# Shaping a minibinder against adenine phosphoribosyltransferase

The starting design was a helical minibinder of 68 residues that laid its second helix across the target, adenine phosphoribosyltransferase.

Target sequence: MNLKEFVVDVKDFPKQGIVFKDITPLLNNKDAFKYTIDQMADFIKQLDVDVVVAPEARGFLLASAVAYAANKRFVLVRKPNKLPREVYDVEYSLEYGTNHQQIHVGDLKPNDKVVVIDDVLATGGTMQAIIDLVKLSKAEVIGMSFLIDLTFLHDVNLFDQYKVQKLIKY

Starting binder sequence: MSEYEKILDELFEEVKGDEDAKYYLAFLLLDQAIEDEEFAEAFIKVAKKFLGENAEPFKKYLERALNQ

Helix 2 ran from the target's Leu94 and Thr126, past a hydrophobic patch around Ile148 and Leu150, to the strand carrying Phe20 and Lys21. Helix 1 leaned on the target loop around Pro14, while helix 4 covered the target's Phe152 and Leu153.

All structures and binding effects described here were computed, not measured in a laboratory. Each round mutated the best design so far and was judged against it.

## Along helix 2

Round 1 tried K22R, at a binder lysine that only grazed the target's Tyr96. The modelled interaction stayed about the same, and the mutation was not kept. Arginine packed against Tyr96 and the binder's Gly52 backbone gained a hydrogen bond to the target's Glu95, without evident benefit.

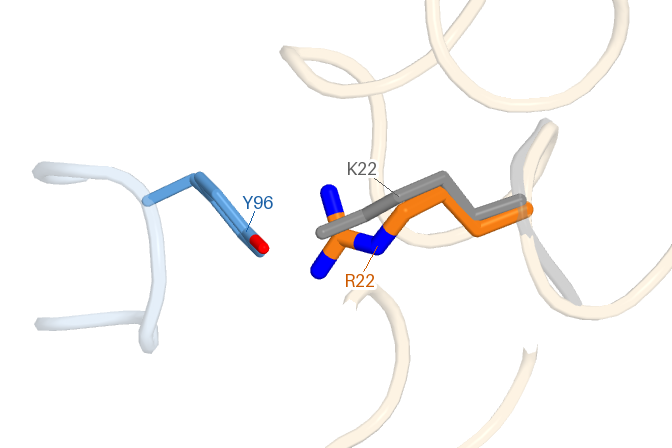
K22R beside the target's Tyr96, with the old side chain in gray, the new one in orange and target residues in blue. Only one of the repeated predictions is pictured each time, with dashes for its possible hydrogen bonds; only those that persist from model to model count as bonds in the text.

In round 2, D31V replaced a binder aspartate that formed a salt bridge with the target's Lys21 while lying against the like-charged Asp9. The modelled interaction became far weaker, and the binder could no longer be placed reliably. The salt bridge probably mattered more than any repulsion that valine relieved.

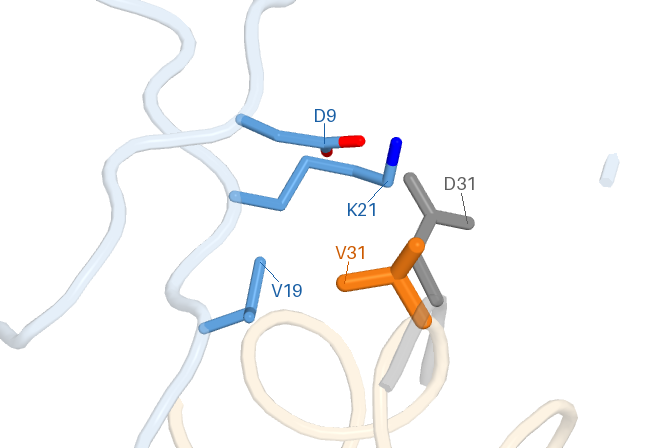
D31V with the target's Asp9, Val19 and Lys21.

Round 3 combined E19I/Y23F/E56D/L62I. The binder's Glu19 had rested on the target's Leu94, and its Tyr23 on Ala122, Thr123 and Leu153; the other two positions had no lasting contact. The modelled interaction grew stronger, and all four mutations were carried forward. Ile19 spread across the target's Tyr92, Leu94 and Asn99, while Phe23 kept tyrosine's partners. Less polar side chains may have suited these surfaces, but no single mutation could be credited.

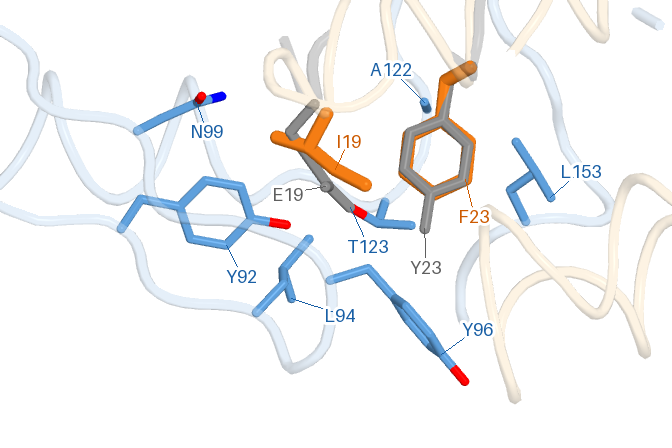
E19I and Y23F among the target's Tyr92, Leu94, Asn99, Ala122, Thr123 and Leu153.

## Aromatic side chains near the target's loops

Round 4, F50Y, added a hydroxyl to a helix 3 ring that just reached the target's Tyr96. Little changed in the modelled interaction, so phenylalanine stayed. The tyrosine remained equally peripheral.

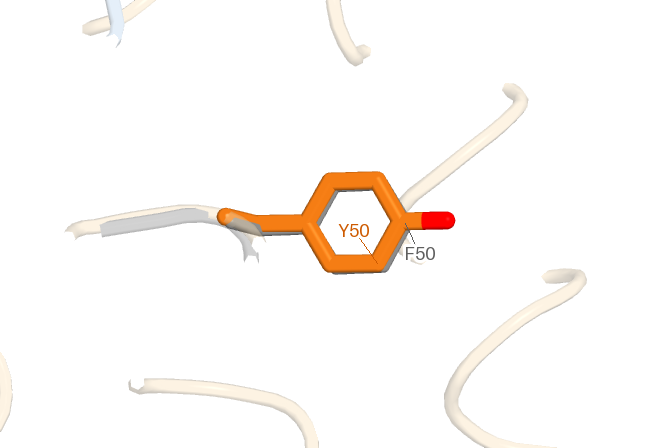
F50Y, with no target residue close enough to be drawn.

The binder's Phe58 sat against the target's Phe152 and Leu153, and round 5 tested F58M. This weakened the modelled interaction. Methionine reached the same partners, but the binder's neighbouring Pro57 lost both, suggesting that the rigid ring helped seat this stretch of helix 4.

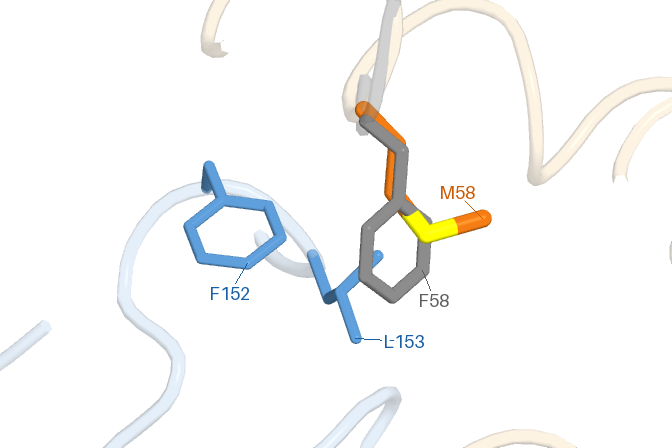
F58M beside the target's Phe152 and Leu153.

Round 6 made F23N, removing the binder ring that covered the target's Ala122, Thr123 and Leu153. The modelled interaction came out weaker. Asparagine hardly reached those residues, and was probably too small and polar for a site that both tyrosine and phenylalanine had filled.

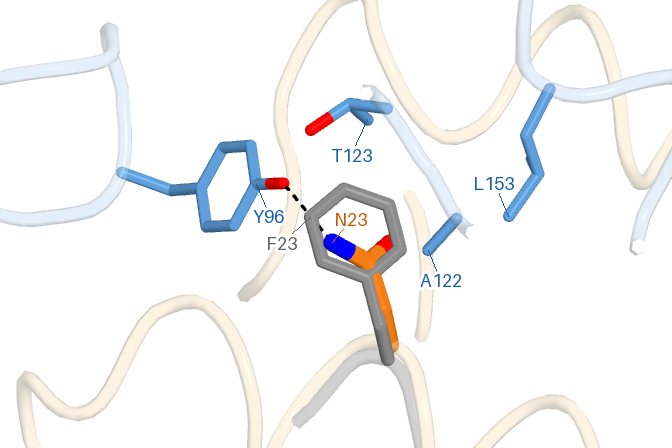
F23N with the target's Tyr96, Ala122, Thr123 and Leu153.

## The first loop and the far end of helix 2

In round 7, K16R altered a binder loop residue with no persistent target contact. The modelled interaction held level, and lysine was retained. Arginine only brushed the target's Tyr96, and a new contact between the binder's Ile19 and the target's Thr98 brought no clear advantage.

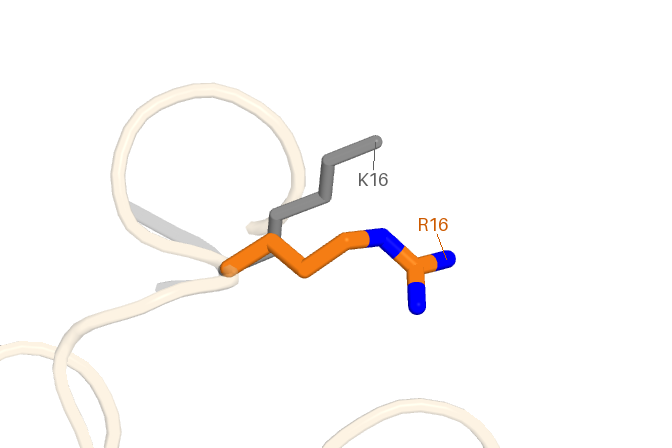
K16R, with no target residue near enough to show.

Round 8 introduced L28D where the binder's leucine lay on the target's Phe20 and Lys21 and shared a backbone hydrogen bond with Lys21. The modelled interaction weakened sharply. Aspartate kept that bond and the Phe20 contact, but lost the packing against Lys21. Although the binder's Ile19 gained the target's Thr98, its Phe23, Tyr24 and Leu25 lost the target's Ala122, Arg58 and Phe20, respectively. A charge pressed against an aromatic ring may have unsettled the helix.

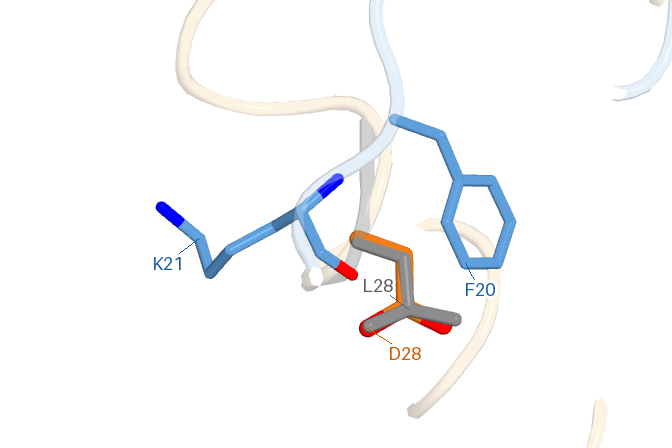
L28D against the target's Phe20 and Lys21.

L30R, in round 9, replaced a binder leucine resting on the target's Phe152. The result was a far weaker modelled interaction, with no dependable bound arrangement. A long, charged side chain was probably a poor match for this hydrophobic spot.

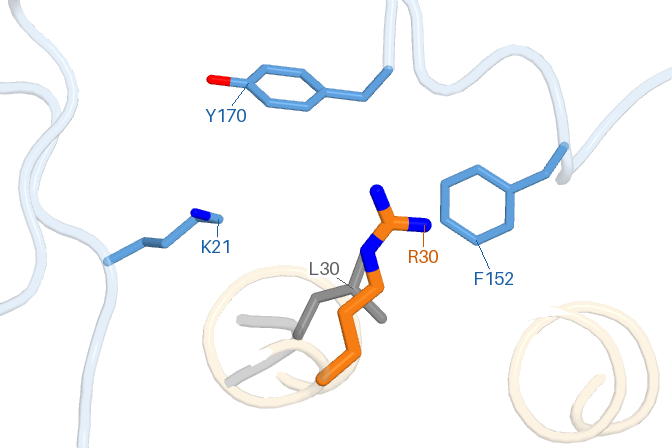
L30R near the target's Lys21, Phe152 and Tyr170.

## Around the target's Tyr96 loop

Round 10 tried K22E. In the best design so far, the binder's Lys22 donated a hydrogen bond to the backbone of the target's Tyr96. Reversing the charge left the modelled interaction much as it was, and the mutation was dropped. Glutamate lay against Tyr96, and the binder's Ile19 picked up the target's Thr98. A positive charge here appeared dispensable.

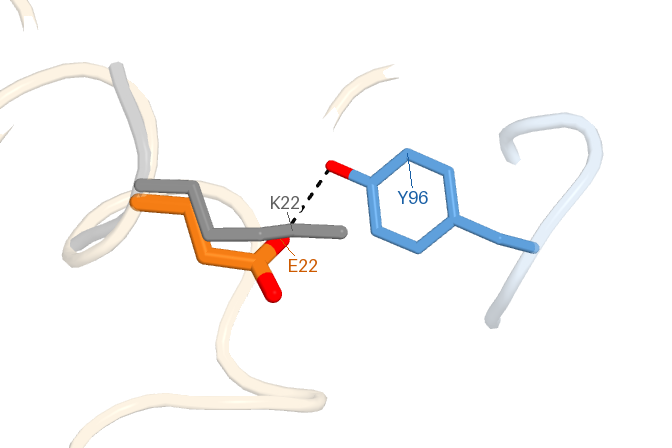
K22E beside the target's Tyr96.

Round 11 revisited K22R, replacing that same hydrogen-bonding lysine. This time the modelled interaction strengthened, and arginine was kept. It packed against the target's Tyr96, while the binder's Ile19 extended to the target's Ser93 and Thr98. Since K22R had been neutral in round 1, its value apparently depended on the round 3 mutations, perhaps through Ile19.

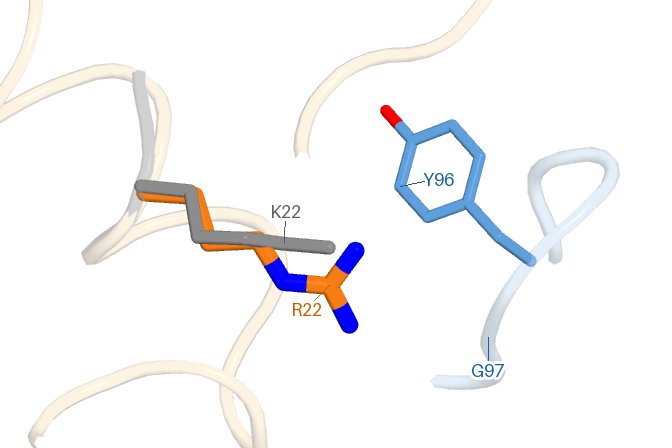
K22R with the target's Tyr96 and Gly97.

In round 12, L51Y enlarged a helix 3 residue that skimmed the target's Tyr96. The modelled interaction got much weaker. Tyrosine only grazed the target's Glu95 and Tyr96, though the binder's Glu53 gained a backbone hydrogen bond to Glu95. Meanwhile, the binder's Asp18 lost its hydrogen bond to the target's Asn99, and Ile19 slipped off the target's Tyr92 and Ser93. The extra bulk may have shifted how the loop met the binder.

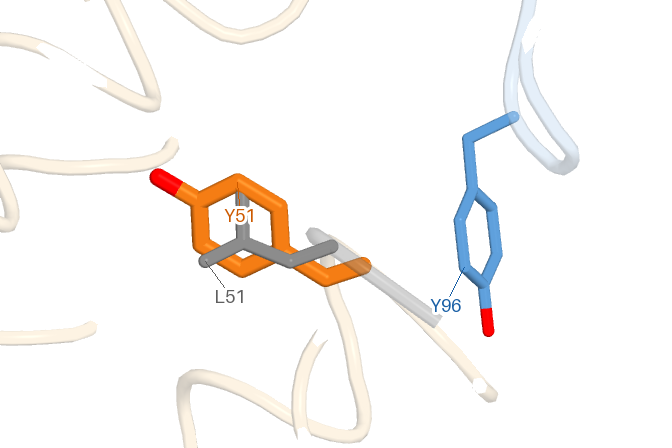
L51Y near the target's Tyr96.

Round 13 bundled I19M/Y24K/Q32F/Y61L. The binder's Ile19 had nestled along the target's Tyr92 to Asn99 stretch, and its Tyr24 against Arg58 and Val120. Its Gln32 had hydrogen-bonded to the target backbone at Gly17 and Val19, and its Tyr61 had covered Phe152 and Tyr170. Together, the mutations made the modelled interaction far weaker, leaving no trustworthy placement. Lysine near the target's Arg58 and the loss of glutamine's amide were plausible causes, but neither was tested alone.

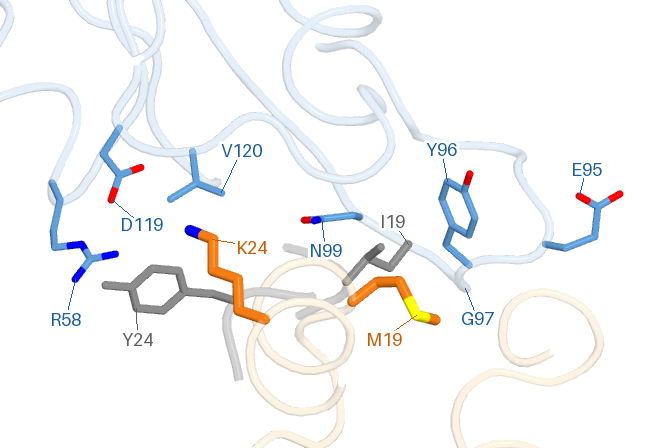
I19M and Y24K among the target's Arg58, Tyr96, Asn99, Asp119 and Val120.

## The start of helix 4

Round 14 tested P57F at a binder proline touching the target's Phe152 and Leu153. A weaker modelled interaction followed. Phenylalanine kept both partners, but the binder's Asp18 lost its hydrogen bond to the target's Asn99, and Ile19 left the target's Ser93. Accommodating the ring may have nudged the binder out of position.

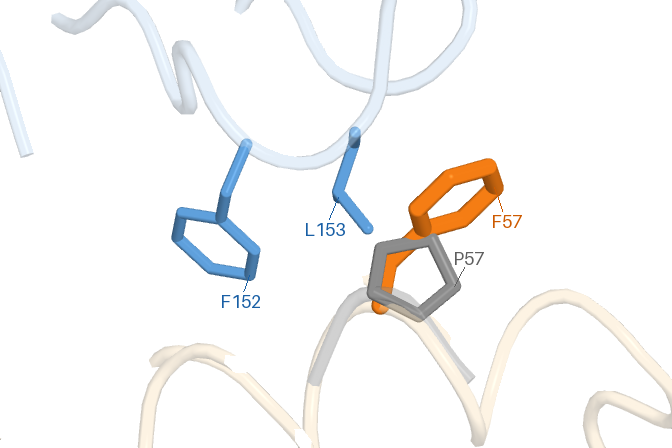
P57F beside the target's Phe152 and Leu153.

The binder's Asn54 made only glancing contact with the target's Leu94, Thr123 and Leu153 when round 15 introduced N54Y. The modelled interaction became stronger, and the mutation was carried forward. Tyrosine settled onto Leu94 and Thr123, probably filling space that asparagine had left open. The binder's Glu53 also moved clear of the target's like-charged Glu95, although its Arg22 and Pro57 stopped packing against the target's Tyr96 and Leu153, respectively.

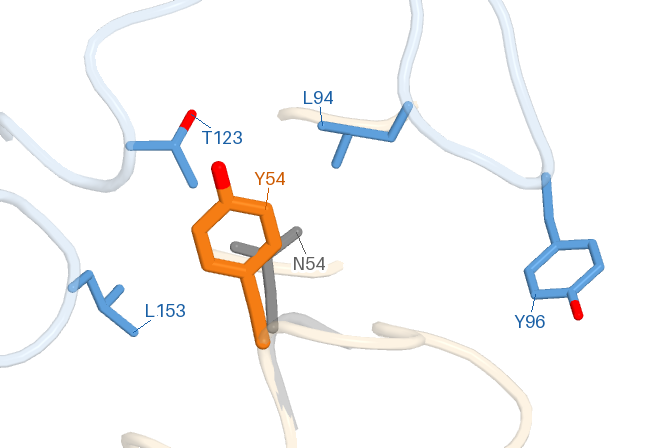
N54Y with the target's Leu94, Tyr96, Thr123 and Leu153.

## From the target's Lys21 to Phe152

Round 16, F27V, shortened the binder side chain that sat among the target's Lys21, Ile148, Leu150 and Tyr170. The modelled interaction weakened greatly, and the binder's position became uncertain. Valine was probably too short to span the patch.

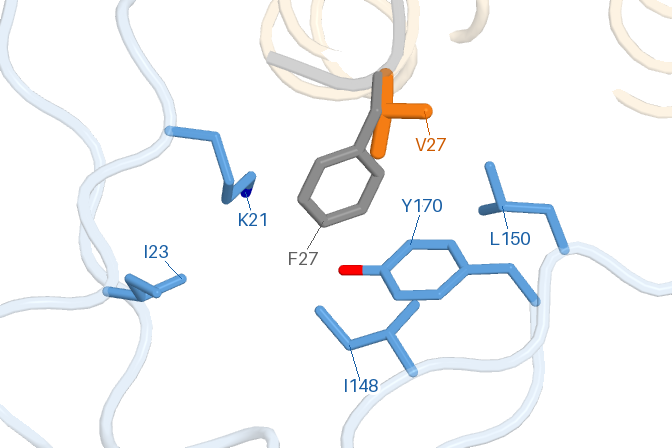
F27V among the target's Lys21, Ile23, Ile148, Leu150 and Tyr170.

Round 17 replaced the same ring through F27M. Again the modelled interaction was far weaker. Methionine reached the target's Val120, Ile148 and Leu150, but not Lys21 or Tyr170. Taken with valine, this suggested that the site needed the breadth of a ring as well as hydrophobicity.

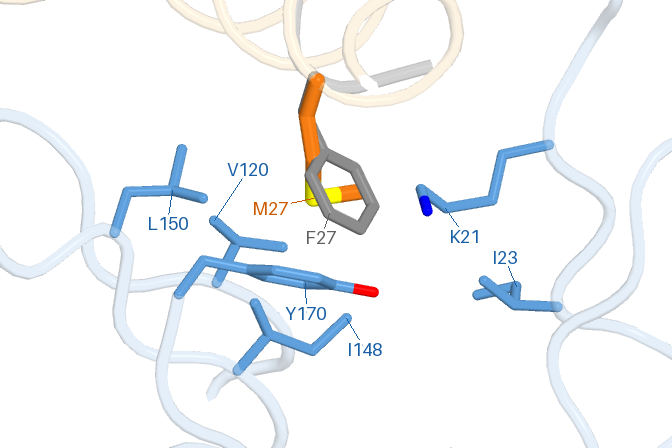
F27M among the target's Lys21, Val120, Ile148, Leu150 and Tyr170.

In round 18, L28Q returned to the binder leucine lying on the target's Phe20 and Lys21. The modelled interaction was essentially unchanged, so leucine stayed. Glutamine preserved the Phe20 contact and backbone pairing and added its own hydrogen bond to the Lys21 backbone, while the binder's Leu29 lost Phe20. Aspartate's earlier problem was therefore more likely its charge or shortness than polarity alone.

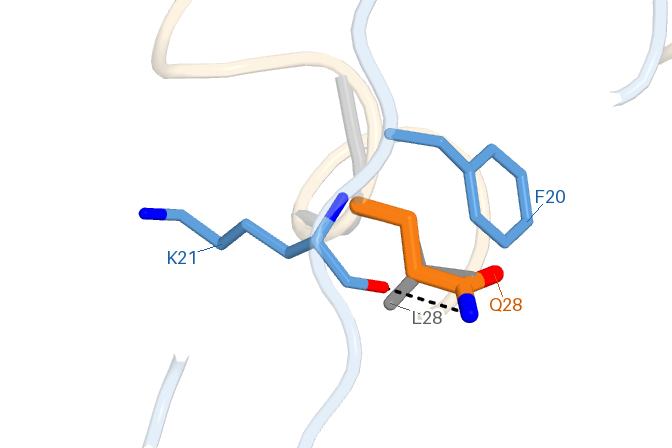
L28Q against the target's Phe20 and Lys21.

Round 19 tried P57K, where the binder's proline now rested only on the target's Phe152. There was no appreciable shift in the modelled interaction, and proline was retained. Lysine lay along the target's Phe152 and Leu153, its flexible chain perhaps fitting more easily than phenylalanine had in the earlier design.

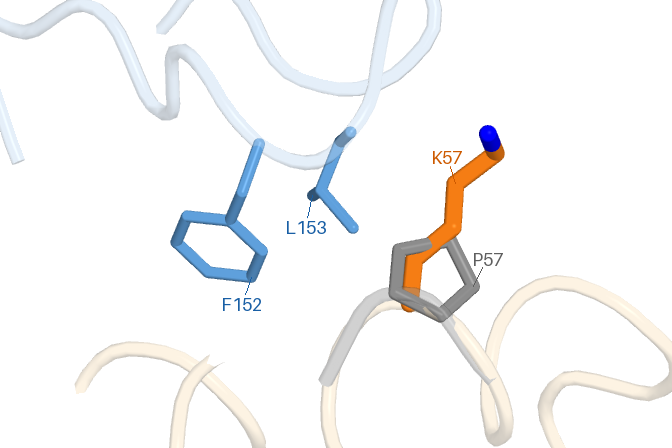
P57K beside the target's Phe152 and Leu153.

## The whole interface

The best design overall came from round 15 and carried E19I/K22R/Y23F/N54Y/E56D/L62I. Its modelled interaction was far stronger than the starting design's, and its interface was predicted with confidence.

Final binder sequence: MSEYEKILDELFEEVKGDIDARFYLAFLLLDQAIEDEEFAEAFIKVAKKFLGEYADPFKKYIERALNQ

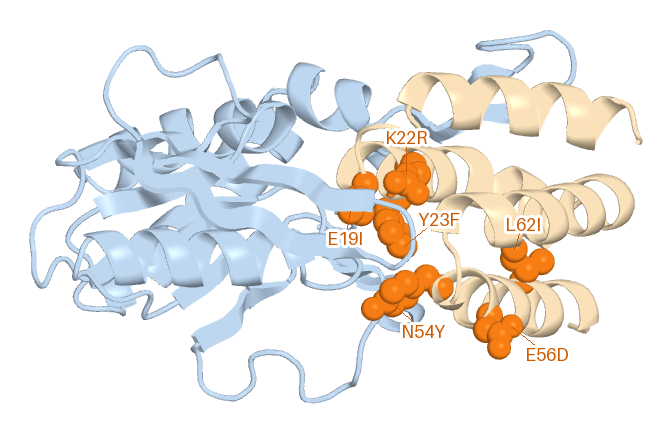
The final complex, with the target in pale blue, the binder in pale orange and side chains that differ from the start as orange spheres.

The predictions favored an aromatic, hydrophobic centre on the binder: Phe27 against the target's Ile148, Leu150 and Tyr170, a ring at position 23 over Ala122 and Thr123, and Leu30 and Phe58 on the target's Phe152. Beside it, they favored the binder's Tyr54 across the target's Leu94 and Thr123, and Arg22 in a design that also had Ile19 along the target's Tyr96 loop. Towards the other end, they preferred to keep the binder's Asp31 paired with the target's Lys21, while binder position 28 accepted leucine or glutamine.

The binder changes they disfavored were removing the rings at 23, 27 or 58, placing aspartate at 28 or arginine at 30, giving up the salt bridge at 31, and adding bulky rings at 51 or 57.